The target, a cupin domain-containing protein from Pseudomonadota: MPIHTLHFAPAACAPNHPRWPVILYLGAIPADEDAARAFETRFAAHGWQGGWRGEVYPYVHYHAHAHEVLGVARGRARLRLGAEAGRTVEVGPGDGILLPAGTAHQCLSATADFEVVAAYPPGQSPDLQTAPATEAQRRAIADLPAPPTDPLLGTGGAVAAHWAGHPPVSAGSGKLATLSRERLS

The starting design, a 94-residue minibinder: MPQGKFPRVFLYEREFLVRPEDGSRIAKLIAELYDVEPPHGITWFRVGVEVPDLPEIPPTYFNLWGVKTLEEAKRKMPDVAAEFARDNDLILLN

The site combined a target strand, around Cys107 to Thr111, with a loop running from Glu55 to Val60. The binder's fourth strand paired with that strand through backbone hydrogen bonds, its Ile42, Trp44 and Trp65 rested against the loop, and its helix formed salt bridges with target Arg78.

All structures and binding effects here are model predictions, not experimental findings. Each round was compared with the template, the best design up to that point.

## Round 1: Gln3Glu and Glu83Gln

The way I see it, Gln3Glu with Glu83Gln was a predicted loss for binding. Binder Gln3, in a loop, had only grazed target Gly54, and glutamate made no lasting contact. On the helix, neutral Gln83 gave up the salt bridge to target Arg78. That seemed the likelier cost, though the pair could not be separated.

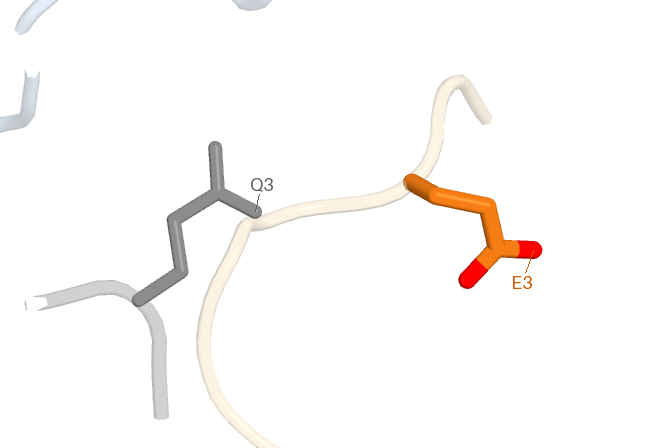
Gln3Glu, with no target residue near enough to draw; close-ups show old side chains in gray, new ones in orange and target residues in blue. These views use one predicted model apiece and draw its polar contacts as dashes; the text counts only contacts that most of the models share.

## Round 2: Val51Ile

The Val51Ile variant's predicted affinity stayed about level with the template's. Neither side chain at this binder loop position held a contact with the target, so the extra carbon apparently had little to act on. Valine stayed.

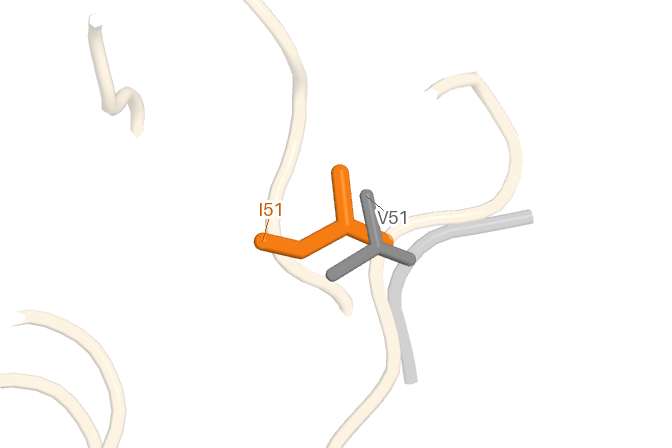
Val51Ile, with no target residue close enough to show.

## Round 3: Met1Leu and Phe62Arg

Introducing Met1Leu and Phe62Arg sharply decreased predicted affinity. Binder Met1 had rested on target Trp52, and Phe62, in the pairing strand, on target Ser109. The variant could not be placed reliably. Trading a ring for a flexible, charged chain was the more drastic change, but either mutation could have contributed.

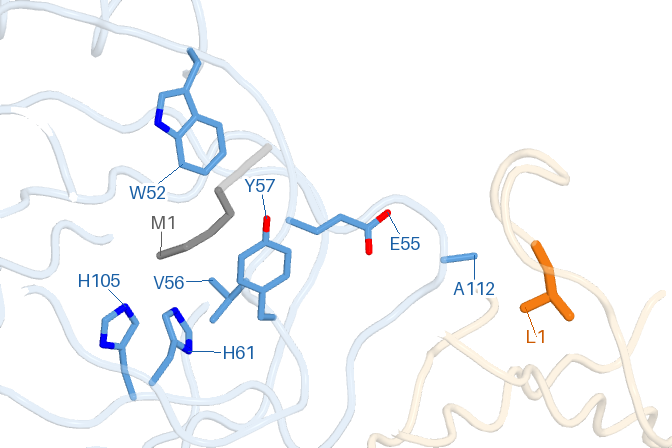
Met1Leu, with target residues including Trp52, Val56 and Tyr57.

## Round 4: Tyr61Arg and Phe62Lys

For Tyr61Arg with Phe62Lys, the computed effect on binding was strongly unfavorable. Binder Tyr61 had lain against target Ala112 and made a backbone hydrogen bond with Ala110, while Phe62 covered Ser109. No dependable binding mode emerged. Two adjacent positive charges were probably poor substitutes for rings against these small, uncharged residues.

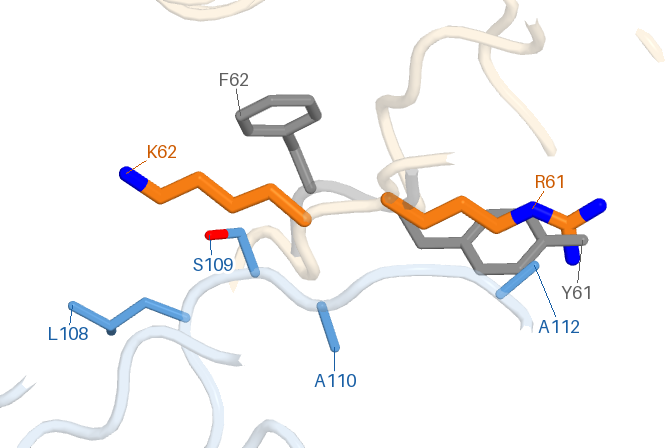
Tyr61Arg and Phe62Lys, with target Leu108, Ser109, Ala110 and Ala112.

## Round 5: Trp44Arg

Trp44Arg rendered the binder far less potent in the prediction. Trp44, on the binder's third strand, had packed against target Pro58, and with arginine the placement became uncertain. Proline rings sit well on aromatic faces, so this lone mutation suggested that the tryptophan was an anchor, though it may also have supported the fold.

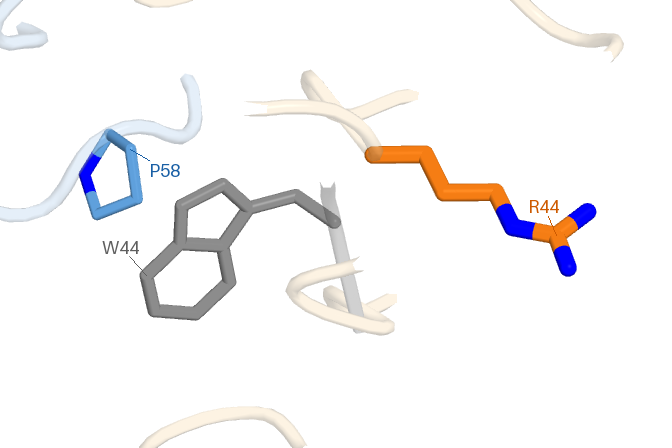
Trp44Arg beside target Pro58.

## Round 6: Tyr61Leu and Glu83Arg

I read Tyr61Leu with Glu83Arg as a large predicted loss. Binder Leu61 preserved both the backbone bond to target Ala110 and the packing on Ala112. Arg83, however, put a positive charge beside target Arg78 where a salt bridge had been, and binder Asp87 lost its bridge too. The contacts pointed toward repulsion without clearing the leucine.

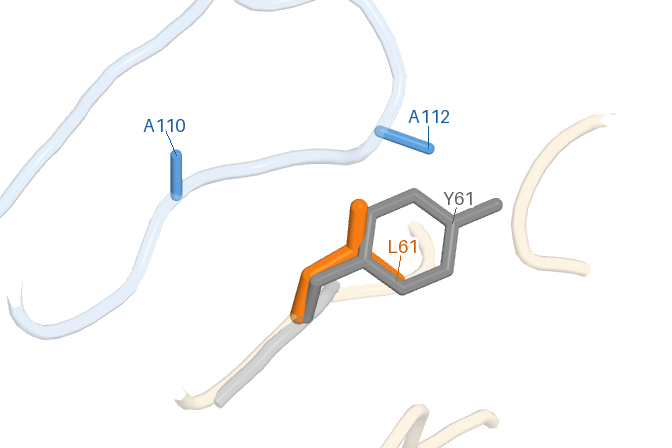
Tyr61Leu with target Ala110 and Ala112.

## Round 7: Pro58Glu and Tyr61Lys

With Pro58Glu and Tyr61Lys, predicted affinity sank far below the template's. In the binder's loop, Glu58 still touched target Thr111 but brought its negative charge close to Asp113. Binder Lys61 kept the backbone bond and gained a salt bridge to target Glu55, yet left Ala112, and the binder shifted. The new bridge apparently could not offset the other changes.

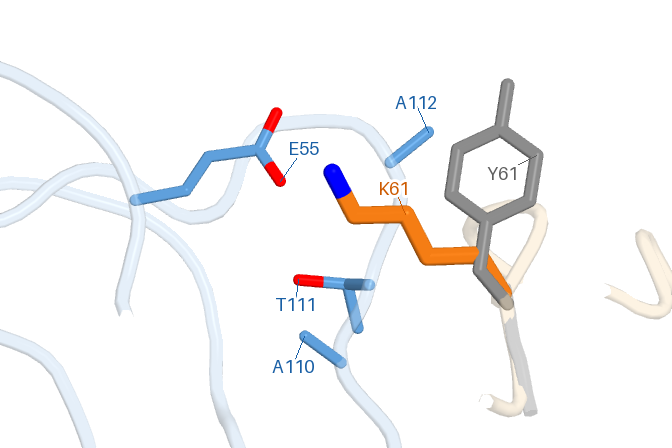
Tyr61Lys with target Glu55, Ala110, Thr111 and Ala112.

## Round 8: Val36Ala

Introducing Val36Ala increased predicted affinity, and this variant became the template. Position 36, on the binder's second strand, had no persistent target contact before or after, so its contacts did not explain the gain.

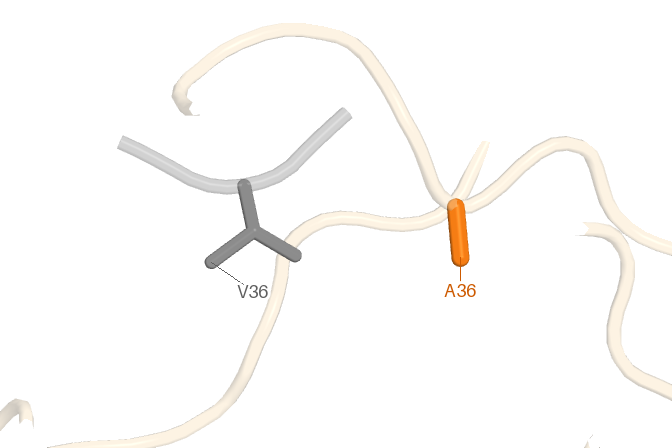
Val36Ala, with no target residue within drawing range.

## Round 9: Glu83Gln

The modelled effect of Glu83Gln alone was strongly unfavorable. The salt bridge to target Arg78 disappeared, and a new hydrogen bond from binder His40 to target Tyr59 did not compensate. Glutamine is nearly the same shape as glutamate, which implied that the charge mattered.

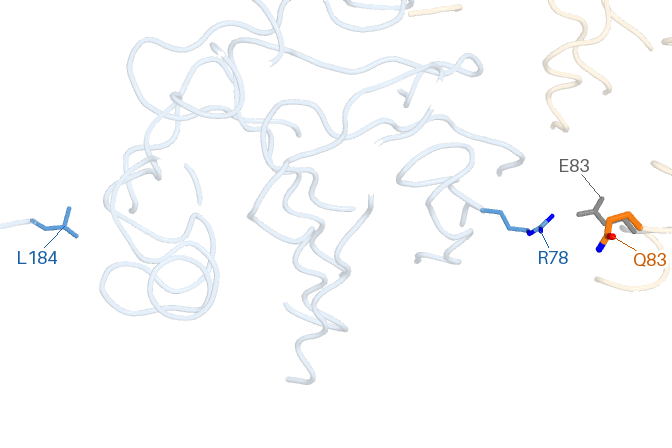
Glu83Gln with target Arg78 and Leu184.

## Round 10: Phe62Pro and Asn63Gly

Phe62Pro and Asn63Gly together made the binder a much weaker predicted partner, with no trustworthy placement. Besides Phe62's contact with target Ser109, binder Asn63 had touched target Pro58 and hydrogen-bonded to the backbones of Cys107 and Leu108. Proline lacks a backbone NH and glycine is very flexible, so both could have undermined the strand.

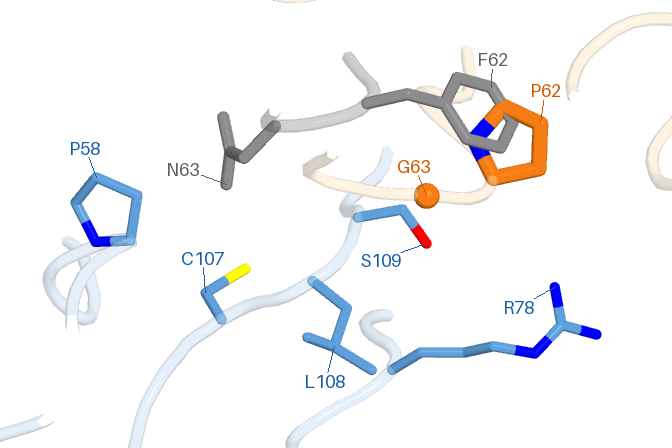
Phe62Pro and Asn63Gly with target Pro58, Arg78 and Cys107 to Ser109.

## Round 11: Gln3Arg and Arg46Gly

To my eye, Gln3Arg with Arg46Gly was a heavy predicted loss. In this template, binder Gln3 lay against target Trp52, and Arg46, on the third strand, formed a salt bridge with target Glu55. Neither replacement kept a steady contact, and glycine may also have loosened its strand.

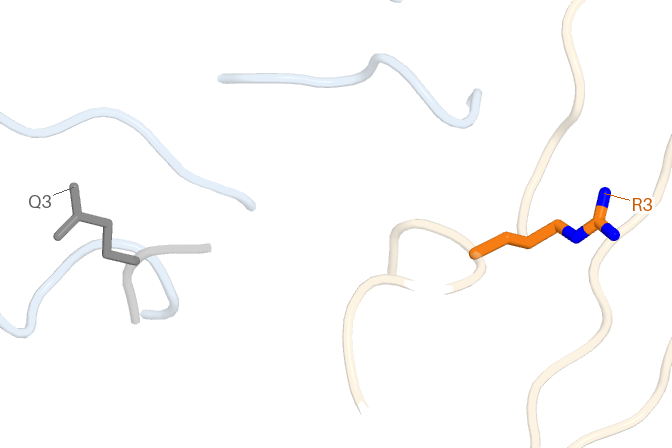
Gln3Arg, with no target residue near enough to appear.

## Round 12: Met1Tyr and Asn63Leu

The Met1Tyr and Asn63Leu variant fell well below the template in predicted affinity, and its position on the target was unresolved. Binder Met1 had been touching target Val56 and His61. Leucine is about the size of asparagine, but its side chain cannot hydrogen-bond to target Cys107's backbone, a plausible cost that was not isolated.

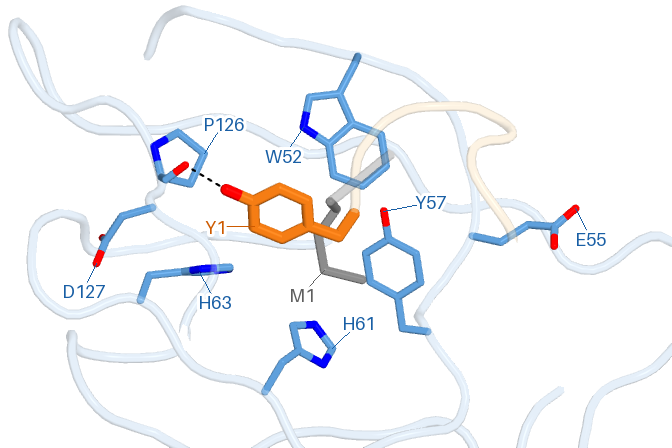
Met1Tyr with target residues including Trp52, Tyr57, His61 and Pro126.

## Round 13: Thr60Arg and Glu83Asp

Introducing Thr60Arg and Glu83Asp greatly reduced predicted affinity and left no convincing binding mode. Binder Thr60, a compact strand residue, had fitted against target Ala110 and Thr111, where arginine may have been too bulky. Asp83 retained the negative charge but, one carbon shorter, may have struggled to reach target Arg78.

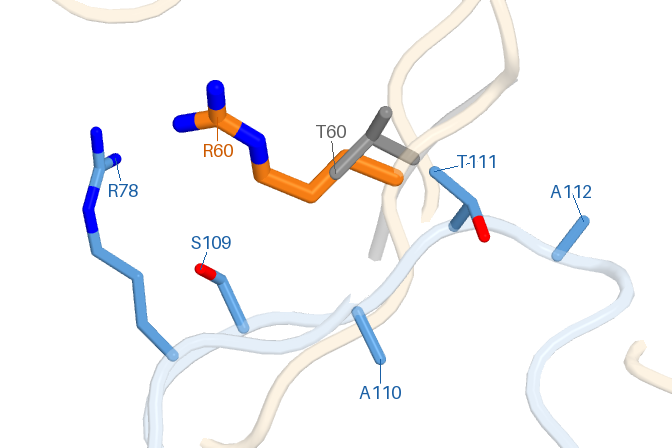
Thr60Arg with target Arg78 and Ser109 to Ala112.

## Round 14: Phe62Ile

For Phe62Ile, the expected effect on binding was unfavorable. Isoleucine still packed against target Ser109, but binder Asp87 lost its salt bridge to target Arg78. Being hydrophobic was seemingly not enough here; a flat ring may have helped keep the binder's helix in position.

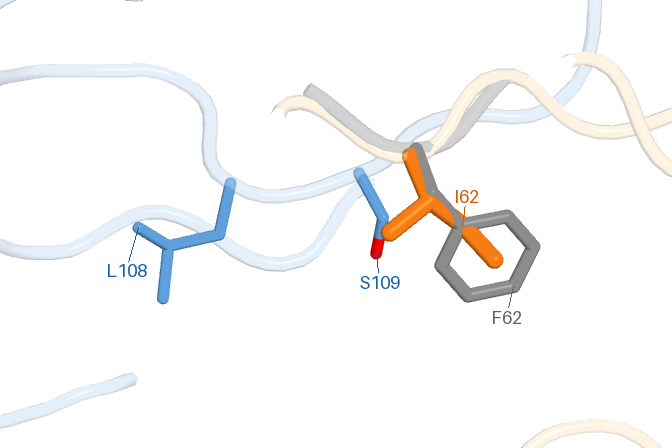
Phe62Ile with target Leu108 and Ser109.

## Round 15: Arg46Asn and Trp65Asn

Arg46Asn with Trp65Asn left the binder far less potent in the model. Binder Asn46 lost the bridge to target Glu55, and Asn65, just past the pairing strand, lost the packing on target Tyr59. The binder shifted, and its Asn63 let go of target Cys107. Two short, neutral side chains apparently could not replace a long charged one and a broad ring.

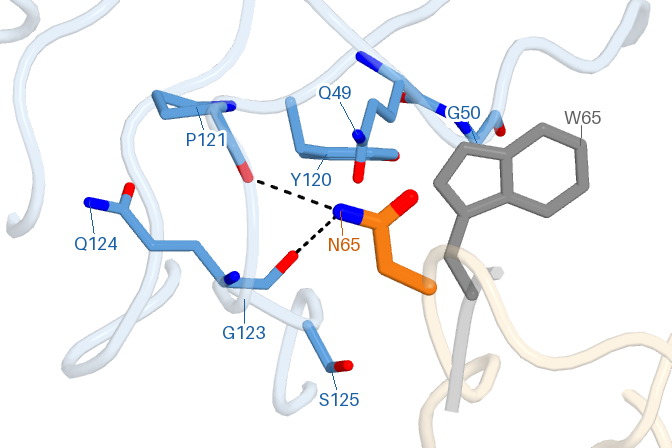
Trp65Asn with target residues including Gln49, Tyr120 and Gln124.

## Round 16: Arg46Lys

As I see it, Arg46Lys was a predicted loss for binding. Lysine kept the positive charge but made no stable contact with target Glu55, and the binder moved. Arginine's longer reach and ability to form paired hydrogen bonds probably mattered, consistent with glycine and asparagine also losing this bridge.

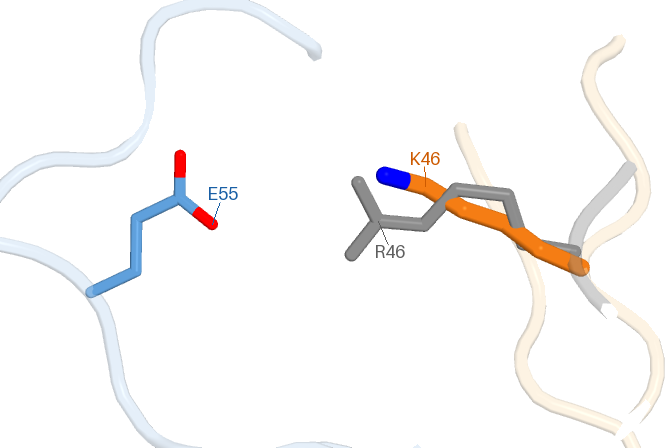
Arg46Lys with target Glu55.

## Round 17: Glu32Arg and Phe62Tyr

With Glu32Arg and Phe62Tyr, predicted affinity rose above the template's, and both were kept. Position 32, on the binder's second strand, made no steady target contact with either residue, while Tyr62 maintained the ring against target Ser109. Elsewhere, binder Arg8 gained a salt bridge and Tyr61 a hydrogen bond to target Glu55, and binder His40 hydrogen-bonded to target Tyr57. The benefit may have been indirect, and neither mutation could be credited alone.

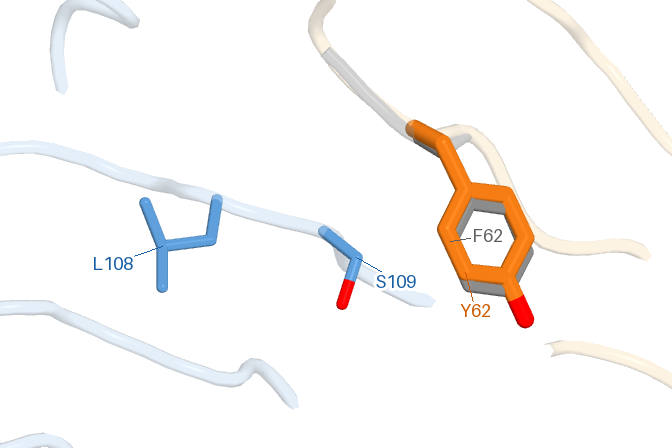
Phe62Tyr with target Leu108 and Ser109.

## What this target wants

The best design carried Glu32Arg, Val36Ala and Phe62Tyr, and its predicted binding was far better than the start's, with a confidently modelled interface.

Its sequence: MPQGKFPRVFLYEREFLVRPEDGSRIAKLIARLYDAEPPHGITWFRVGVEVPDLPEIPPTYYNLWGVKTLEEAKRKMPDVAAEFARDNDLILLN

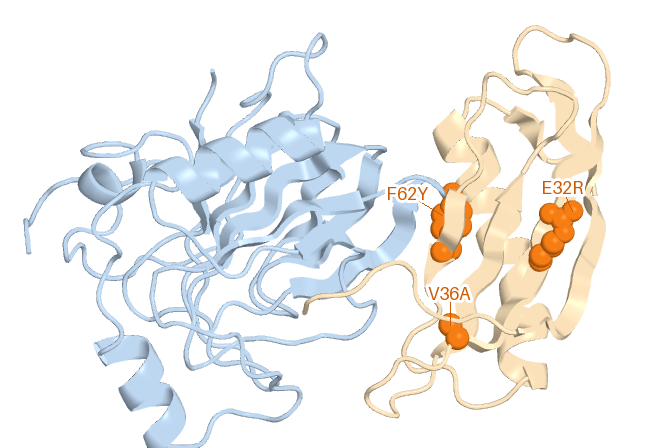
The final complex, with the target in pale blue, the binder in pale orange and side chains that differ from the start as orange spheres.

The predictions favored an intact binder strand, with Pro59, Tyr61 and Asn63 making backbone bonds to target Ala112, Ala110 and Leu108. Binder position 62 did best with an aromatic ring over target Ser109. Compact Thr60, aromatic Tyr61 and polar Asn63 also looked worth keeping, though they were changed only in pairs.

Against the target's loop, the models favored binder Trp44 on Pro58, with Ile42 and Trp65 on Tyr59. Target Glu55 was best served by arginine at binder position 46, joined in the best design by Arg8 and Tyr61. Target Arg78 called for acidic partners, binder Glu83 and Asp87.

The predictions argued against swapping interface rings for charged chains, putting proline or glycine in the pairing strand, and placing like charges near target Arg78 or Asp113. Even conservative swaps, glutamine at binder position 83 or lysine at 46, cost predicted affinity when they broke a salt bridge.